# Designing a helical minibinder against a DUF6429 protein

A surface that mixes oily and charged groups poses a double problem: a binder must cover the hydrophobic side chains without stranding their polar neighbors away from water. The site on this bacterial DUF6429 domain-containing protein is such a surface, with helical leucines and methionines bordered by aromatic and charged loop residues.

Target sequence: MDKTDAKIAMEELTMMLIYLSHFTEQDRFANKDDKYAWKGYNFDVLNKLDEKDYIRQGSHRAKSMYITKEGEVKAKELLEKYNIADW

Starting 72-residue binder: SAERELRNVRRQPRALRKIMRSASPENKEIFADLGRKMMEEGLEEYADSGPLAEKIAADYEKLDAELDEFLQ

Here is the predicted structure of the unmutated complex.
Amino acid sequence: MDKTDAKIAMEELTMMLIYLSHFTEQDRFANKDDKYAWKGYNFDVLNKLDEKDYIRQGSHRAKSMYITKEGEVKAKELLEKYNIADW
Amino acid sequence: SAERELRNVRRQPRALRKIMRSASPENKEIFADLGRKMMEEGLEEYADSGPLAEKIAADYEKLDAELDEFLQ
Repeated sequence: MDKTDAKIAMEELTMMLIYLSHFTEQDRFANKDDKYAWKGYNFDVLNKLDEKDYIRQGSHRAKSMYITKEGEVKAKELLEKYNIADW
Repeated sequence: SAERELRNVRRQPRALRKIMRSASPENKEIFADLGRKMMEEGLEEYADSGPLAEKIAADYEKLDAELDEFLQ
């Protein structure tokens, strides 16, 4: 696998991990469709996914990020690509 | 709260196990390698989080051993 393929695999794995590890707000009035995830991933990869509008990192100090609808769709496509079952 | 934050962080190792269980043999090694890099970067990101950092490190040590098992 060349360097370009490894970078693509890292981005795709990260997107799948973000989606599979998502959580929702527990507040009674929160929108249950809004999905969030913990930010503990490679900074350059997160910036790339943010640039593509698959996630929104918000403040540098925020520990969690928002998963967009586009990001959710992309993650599900990747799960199919890699033959990985959703929950 | 700190308890809720820890619960959310622990979703990461659960997600990686799910990927490793389902991944084809040729993808398992690639994903394990990348998963380890992500765990190392996550530890660095939250190194100064006190007790949270310790629990994350313990979780990652366990996951690292499990990755070796997936690759056998």

All structures and binding outcomes here are predicted by computation, and none is measured. Each variant is compared with the parent sequence, meaning the best design so far. Mutations are always in the binder, and target residues are identified as such.

## R11W

R11W is predicted to bind worse. In helix 1, R11 lies against target S21 and F23, whereas tryptophan keeps only the serine contact. A flexible chain may follow this edge better than a rigid ring.

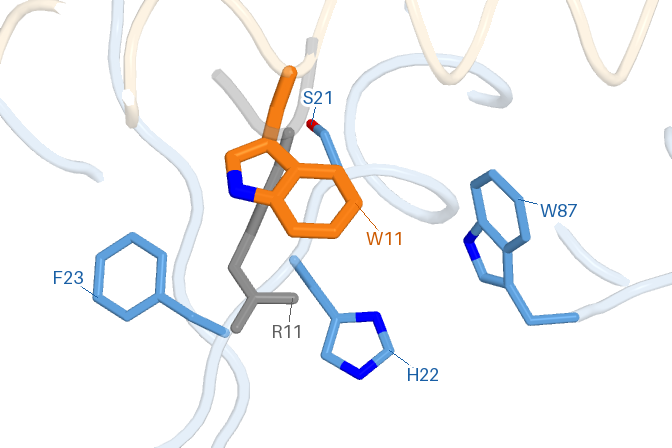
R11W beside target S21, H22, F23 and W87, with the old side chain gray, the new one orange and target residues blue. Only one of the repeated predictions is pictured each time, with dashes for its possible hydrogen bonds; some don't hold up in repeat predictions, and the text doesn't count them.

## M38F

M38F is expected to reduce affinity. Either side chain at this helix 2 position meets target M10, L13, T14, L17 and Y41, so its partners do not explain the result. Elsewhere, binder R11 loses target F23.

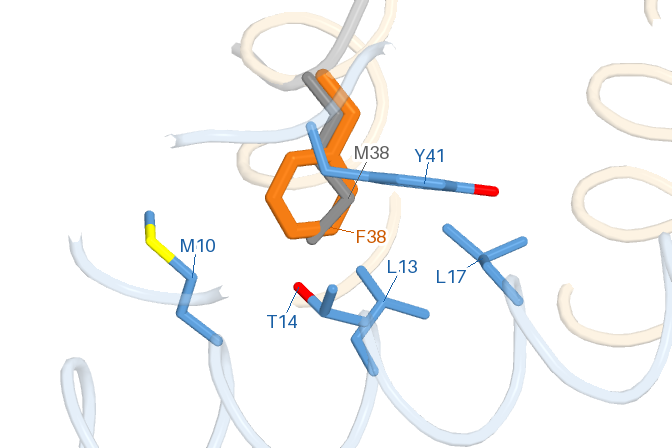
M38F among target M10, L13, T14, L17 and Y41.

## R4E and N8D

Together, R4E and N8D come out behind in the prediction. Reversing the charge at position 4 removes helix 1's salt bridge to target E25, while D8 keeps target F23 and adds target W38. The new acids may be repelled by that glutamate.

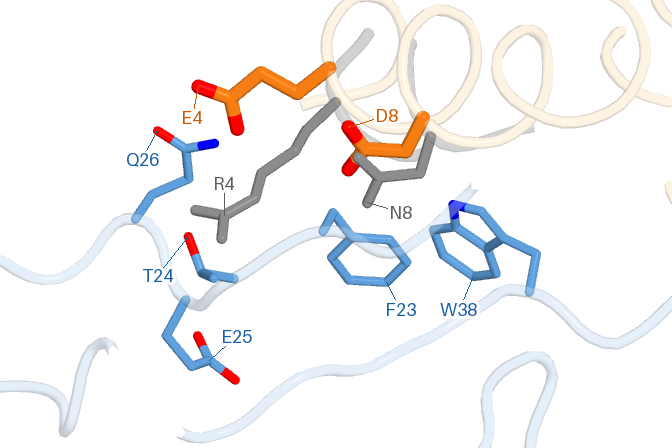
R4E and N8D near target F23, E25, Q26 and W38.

## E5W and N27Y

E5W with N27Y is predicted to be severely damaging. E5 pairs with target K63 and rests on target W38, but tryptophan finds no lasting partner. In helix 2, Y27 retains target Y82 and adds target A9. The lost salt bridge is a plausible cost, although neither mutation is tested alone.

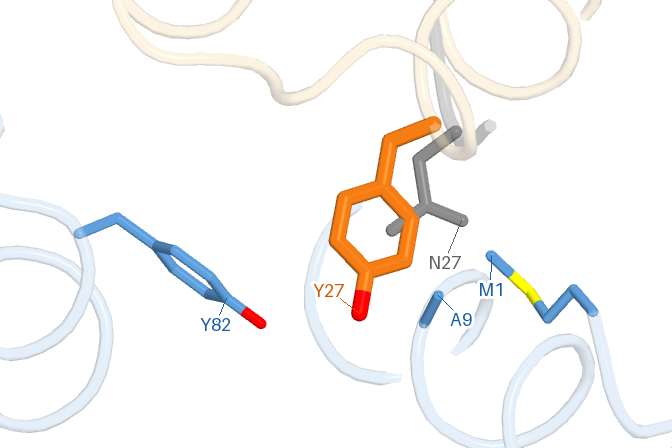
N27Y near target M1, A9 and Y82, with the old binder overlaid on the new pose.

## S22D and N27D

S22D with N27D is expected to enhance affinity. At the end of helix 1, D22 keeps serine's contact with target I84 and adds a hydrogen bond to the backbone of target A85. D27, like asparagine, lies against target Y82. Carboxylates readily accept backbone hydrogen bonds, which may help, but the credit belongs to the pair. Both enter the parent sequence.

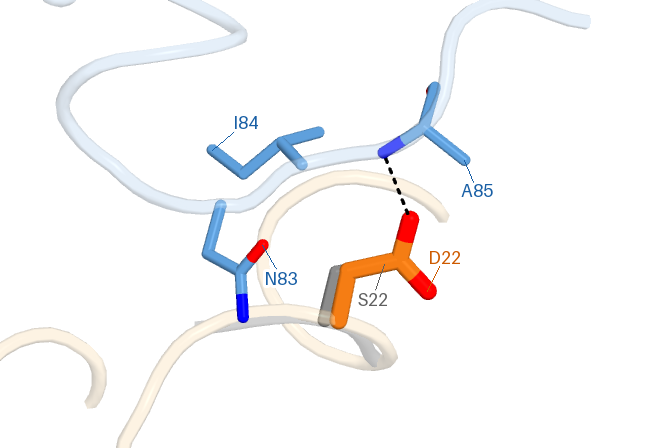
S22D beside target N83, I84 and A85.

## A15L and E41N

The variant carrying A15L and E41N is expected to be a much weaker binder. In helix 1, alanine sits against target L20 and S21, while leucine meets target L17 and W87 instead. In helix 2, the shorter N41 only grazes target N42, the glutamate's partner. Other helix 1 contacts rearrange, suggesting that leucine crowds the interface.

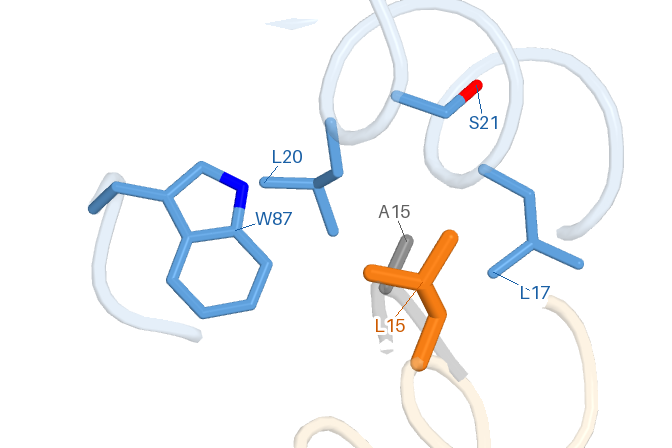
A15L among target L17, L20, S21 and W87.

## V9A

V9A is predicted to be tolerated, with no clear change, and is not carried forward. Alanine still reaches target W38 from helix 1, so valine's branches appear dispensable.

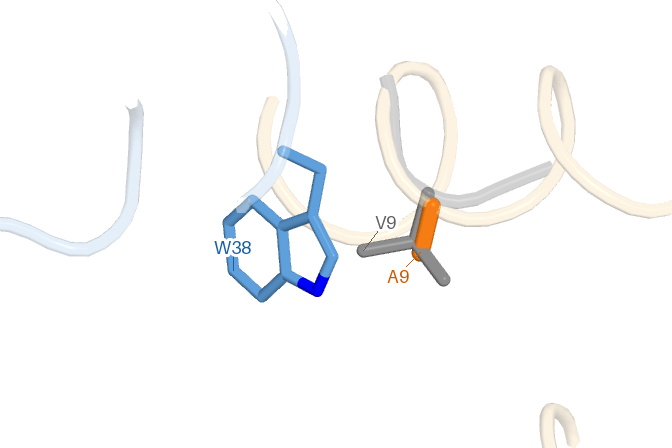
V9A beside target W38.

## D33A and E61A

D33A and E61A jointly come out ahead in the prediction and join the parent sequence. These positions, in helices 2 and 3, have no persistent target contact before or after. Elsewhere, binder Y46 gains packing and a backbone hydrogen bond with target K39, while binder M38 loses target L13 and T14. The benefit may be indirect, through alanine's preference for helices or reduced negative charge.

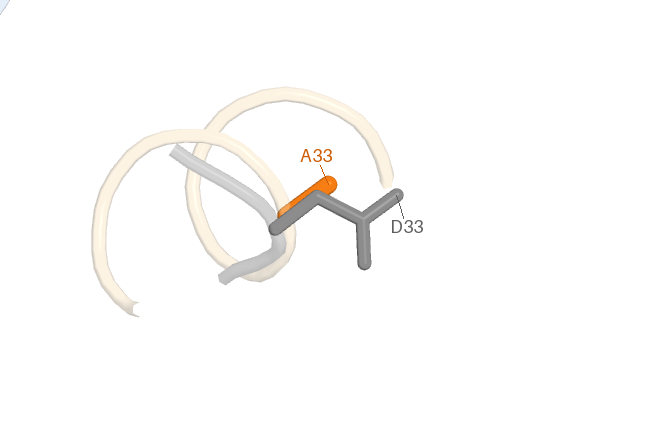
D33A, with no target residue near enough to draw.

## P51D

P51D is predicted to be advantageous and is retained in the parent sequence. Neither residue at this helix 3 position engages the target, although binder Q12 gains a hydrogen bond to the backbone of target G40. Aspartate often suits the start of a helix, so it may act through the binder's fold.

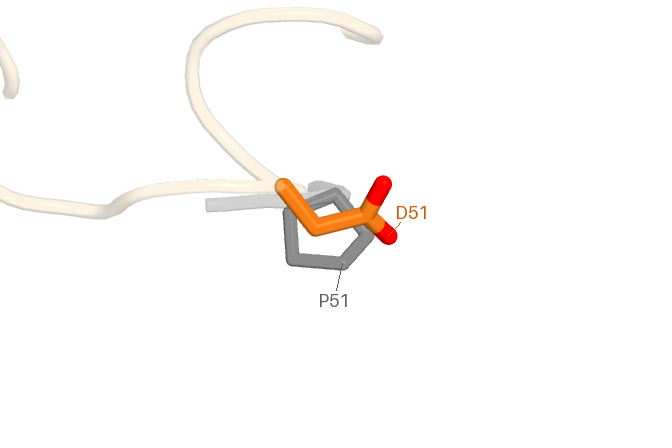
P51D, with no target residue within drawing range.

## K37F and E41N

K37F with E41N falls far behind in the prediction. In the parent sequence, these helix 2 residues touch target M10 and N42, respectively. The variant cannot be placed reliably on the target, so no new contacts can explain the outcome.

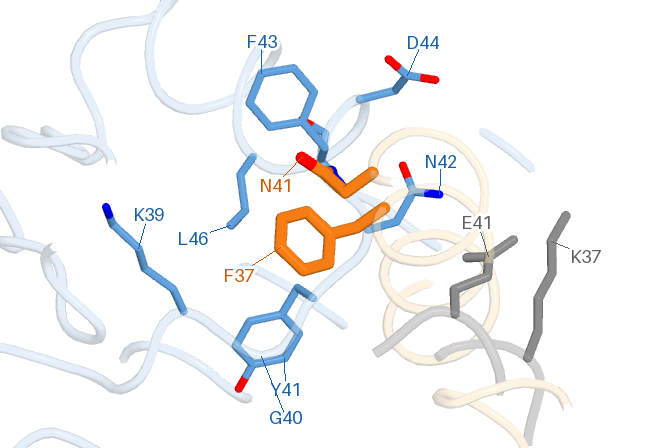
K37F and E41N overlaid on the earlier pose, near target K39, G40, Y41, N42 and F43.

## I19M

I19M is expected to reduce affinity sharply. Both side chains reach from helix 1 to target L13, M16, L17, L20 and I84. With those partners unchanged, shape is a possible cause: branched isoleucine may fill this hydrophobic pocket more snugly than flexible methionine.

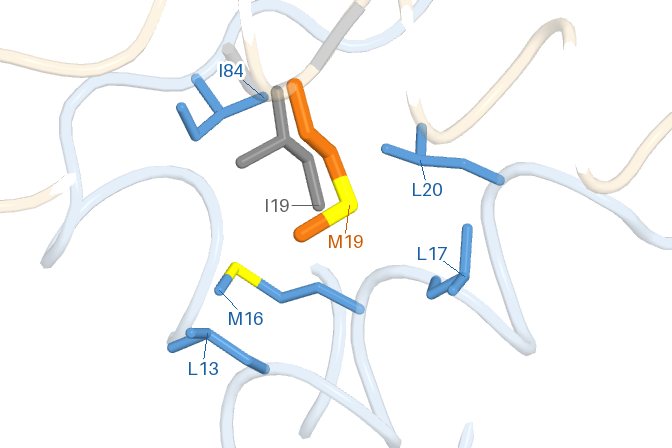
I19M among target L13, M16, L17, L20 and I84.

## F31L and L34A

Combining F31L and L34A is predicted to be damaging. L31 keeps target L13 and Y82 but loses target M16, and A34 keeps target A9 but loses target M10. Shrinking both side chains probably leaves helix 2 covering less of the oily surface.

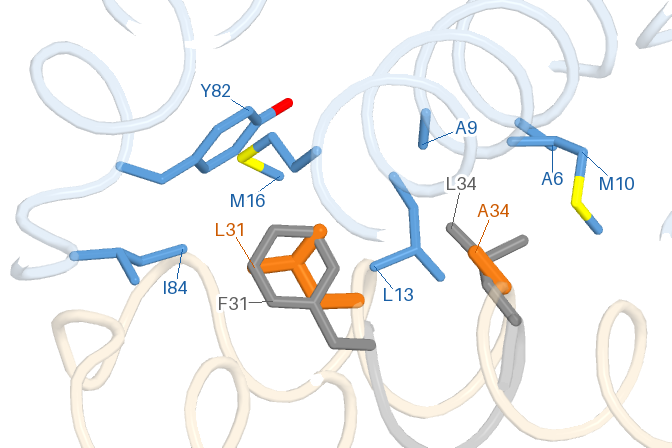
F31L and L34A facing target A9, M10, L13, M16 and Y82.

## A15I and Y46D

With A15I and Y46D, the design is predicted to bind far worse. Isoleucine adds target L17, S21 and W87 to alanine's contact with target L20. At the end of helix 2, aspartate gives up the tyrosine's contacts with target W38, K39 and G40. Crowding at position 15, loss of the ring, or both could be responsible.

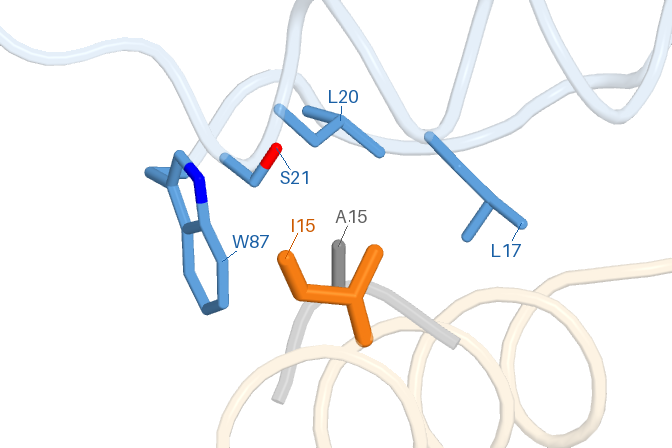
A15I among target L17, L20, S21 and W87.

## D22E and D27E

D22E with D27E is expected to give a far weaker binder. E22 loses target I84 and the hydrogen bond to target A85, E27 trades target Y82 for target W87, and the binder shifts position. Since charge is conserved, the added length of one or both side chains is the likely problem.

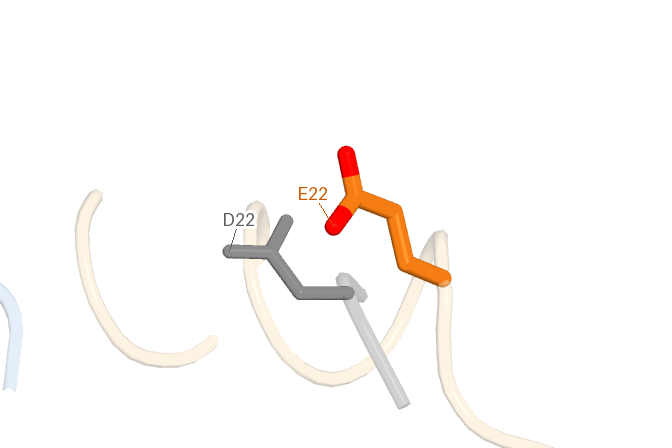
D22E, with the old binder overlaid on the new pose and no target residue near enough to draw.

## R4H and E5Y

R4H and E5Y together are predicted to be highly damaging. Histidine loses arginine's faint contact with target E25 and Q26. Tyrosine lies against target W38 and K63 but cannot reproduce glutamate's salt bridge to that lysine. As with E5W, an aromatic ring appears a poor replacement for the charge, although a second mutation again clouds the comparison.

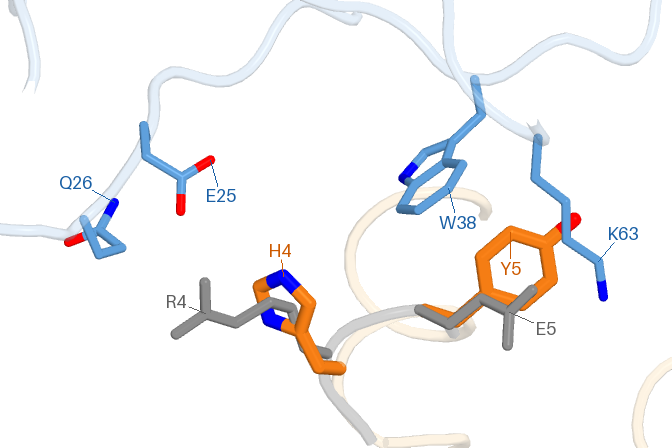
R4H and E5Y near target E25, Q26, W38 and K63.

## E41D and Y46F

E41D with Y46F comes out about level in the prediction, leaving the parent sequence unchanged. D41 stays against target N42 and adds a hydrogen bond to it. F46 covers target W38, K39 and G40 as tyrosine does, suggesting that the ring matters more than its hydroxyl.

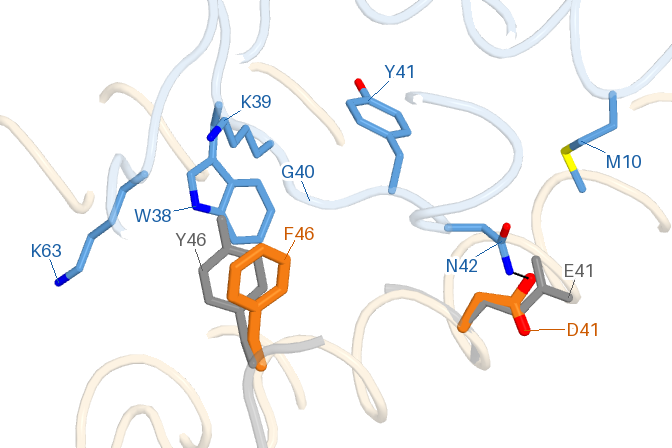
E41D and Y46F beside target W38, K39, G40 and N42.

## L34A and M38I

The L34A and M38I variant is predicted to bind worse. L34 rests on target A9 and M10, whereas alanine only brushes target M10 and L13. I38 keeps methionine's partners, target M10 and Y41, and adds target L13 and L17. These additions may not repay the loss of leucine, or isoleucine may itself fit poorly.

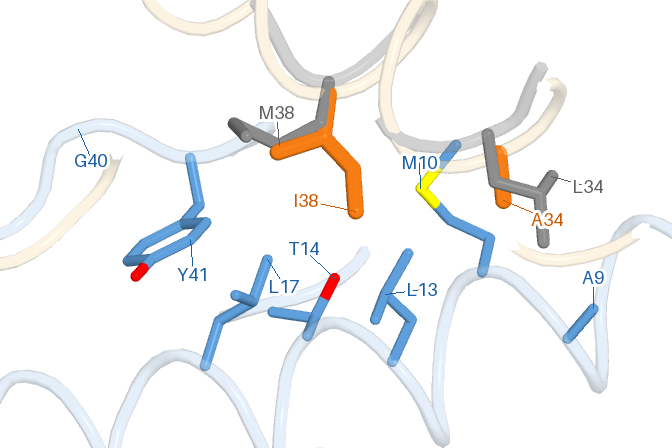
L34A and M38I near target A9, M10, L13, L17 and Y41.

## The design with S22D, N27D, D33A, P51D and E61A

The best design carries these five mutations and is predicted to bind far better than the starting sequence, with a confidently modelled interface.

Final sequence: SAERELRNVRRQPRALRKIMRDASPEDKEIFAALGRKMMEEGLEEYADSGDLAEKIAADYAKLDAELDEFLQ

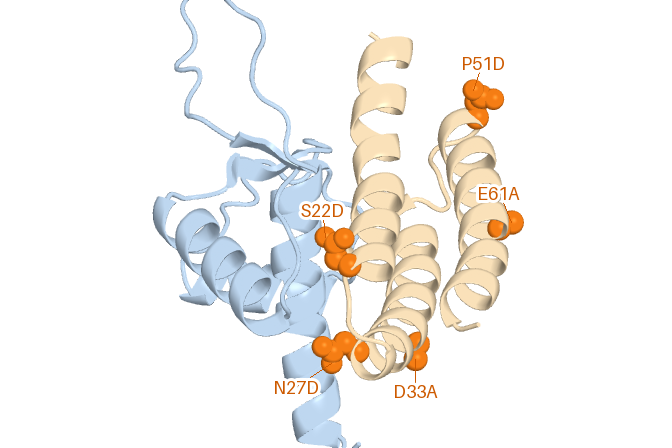
The final complex, with the target pale blue, the binder pale orange and the mutated side chains as orange spheres.

## What the target wants

The predictions favor a closely fitted hydrophobic center, with binder I19, F31, L34 and M38 covering the target's helical leucines and methionines. Single mutations support isoleucine over methionine at 19 and methionine over phenylalanine at 38, while paired changes argue against shrinking 31 and 34. Paired changes also point to a small residue at 15 and an aromatic ring at 46, against target W38.

Around this center, the favored design has E5 paired with target K63, R11 along target S21 and F23, and Q12 hydrogen bonded to target G40 and Y41. Short aspartates at 22 and 27 lie beside target A85 and Y82, and either acid appears acceptable at 41. Away from the interface, the predictions favor A33 together with A61, and D51.

The modelled results discourage tryptophan at 11 and, less directly, aromatic residues at 5, added acids at 4 and 8, asparagine at 41 and glutamates at 22 and 27. Suitable length, shape and charge appear to matter more here than simply touching more of the target.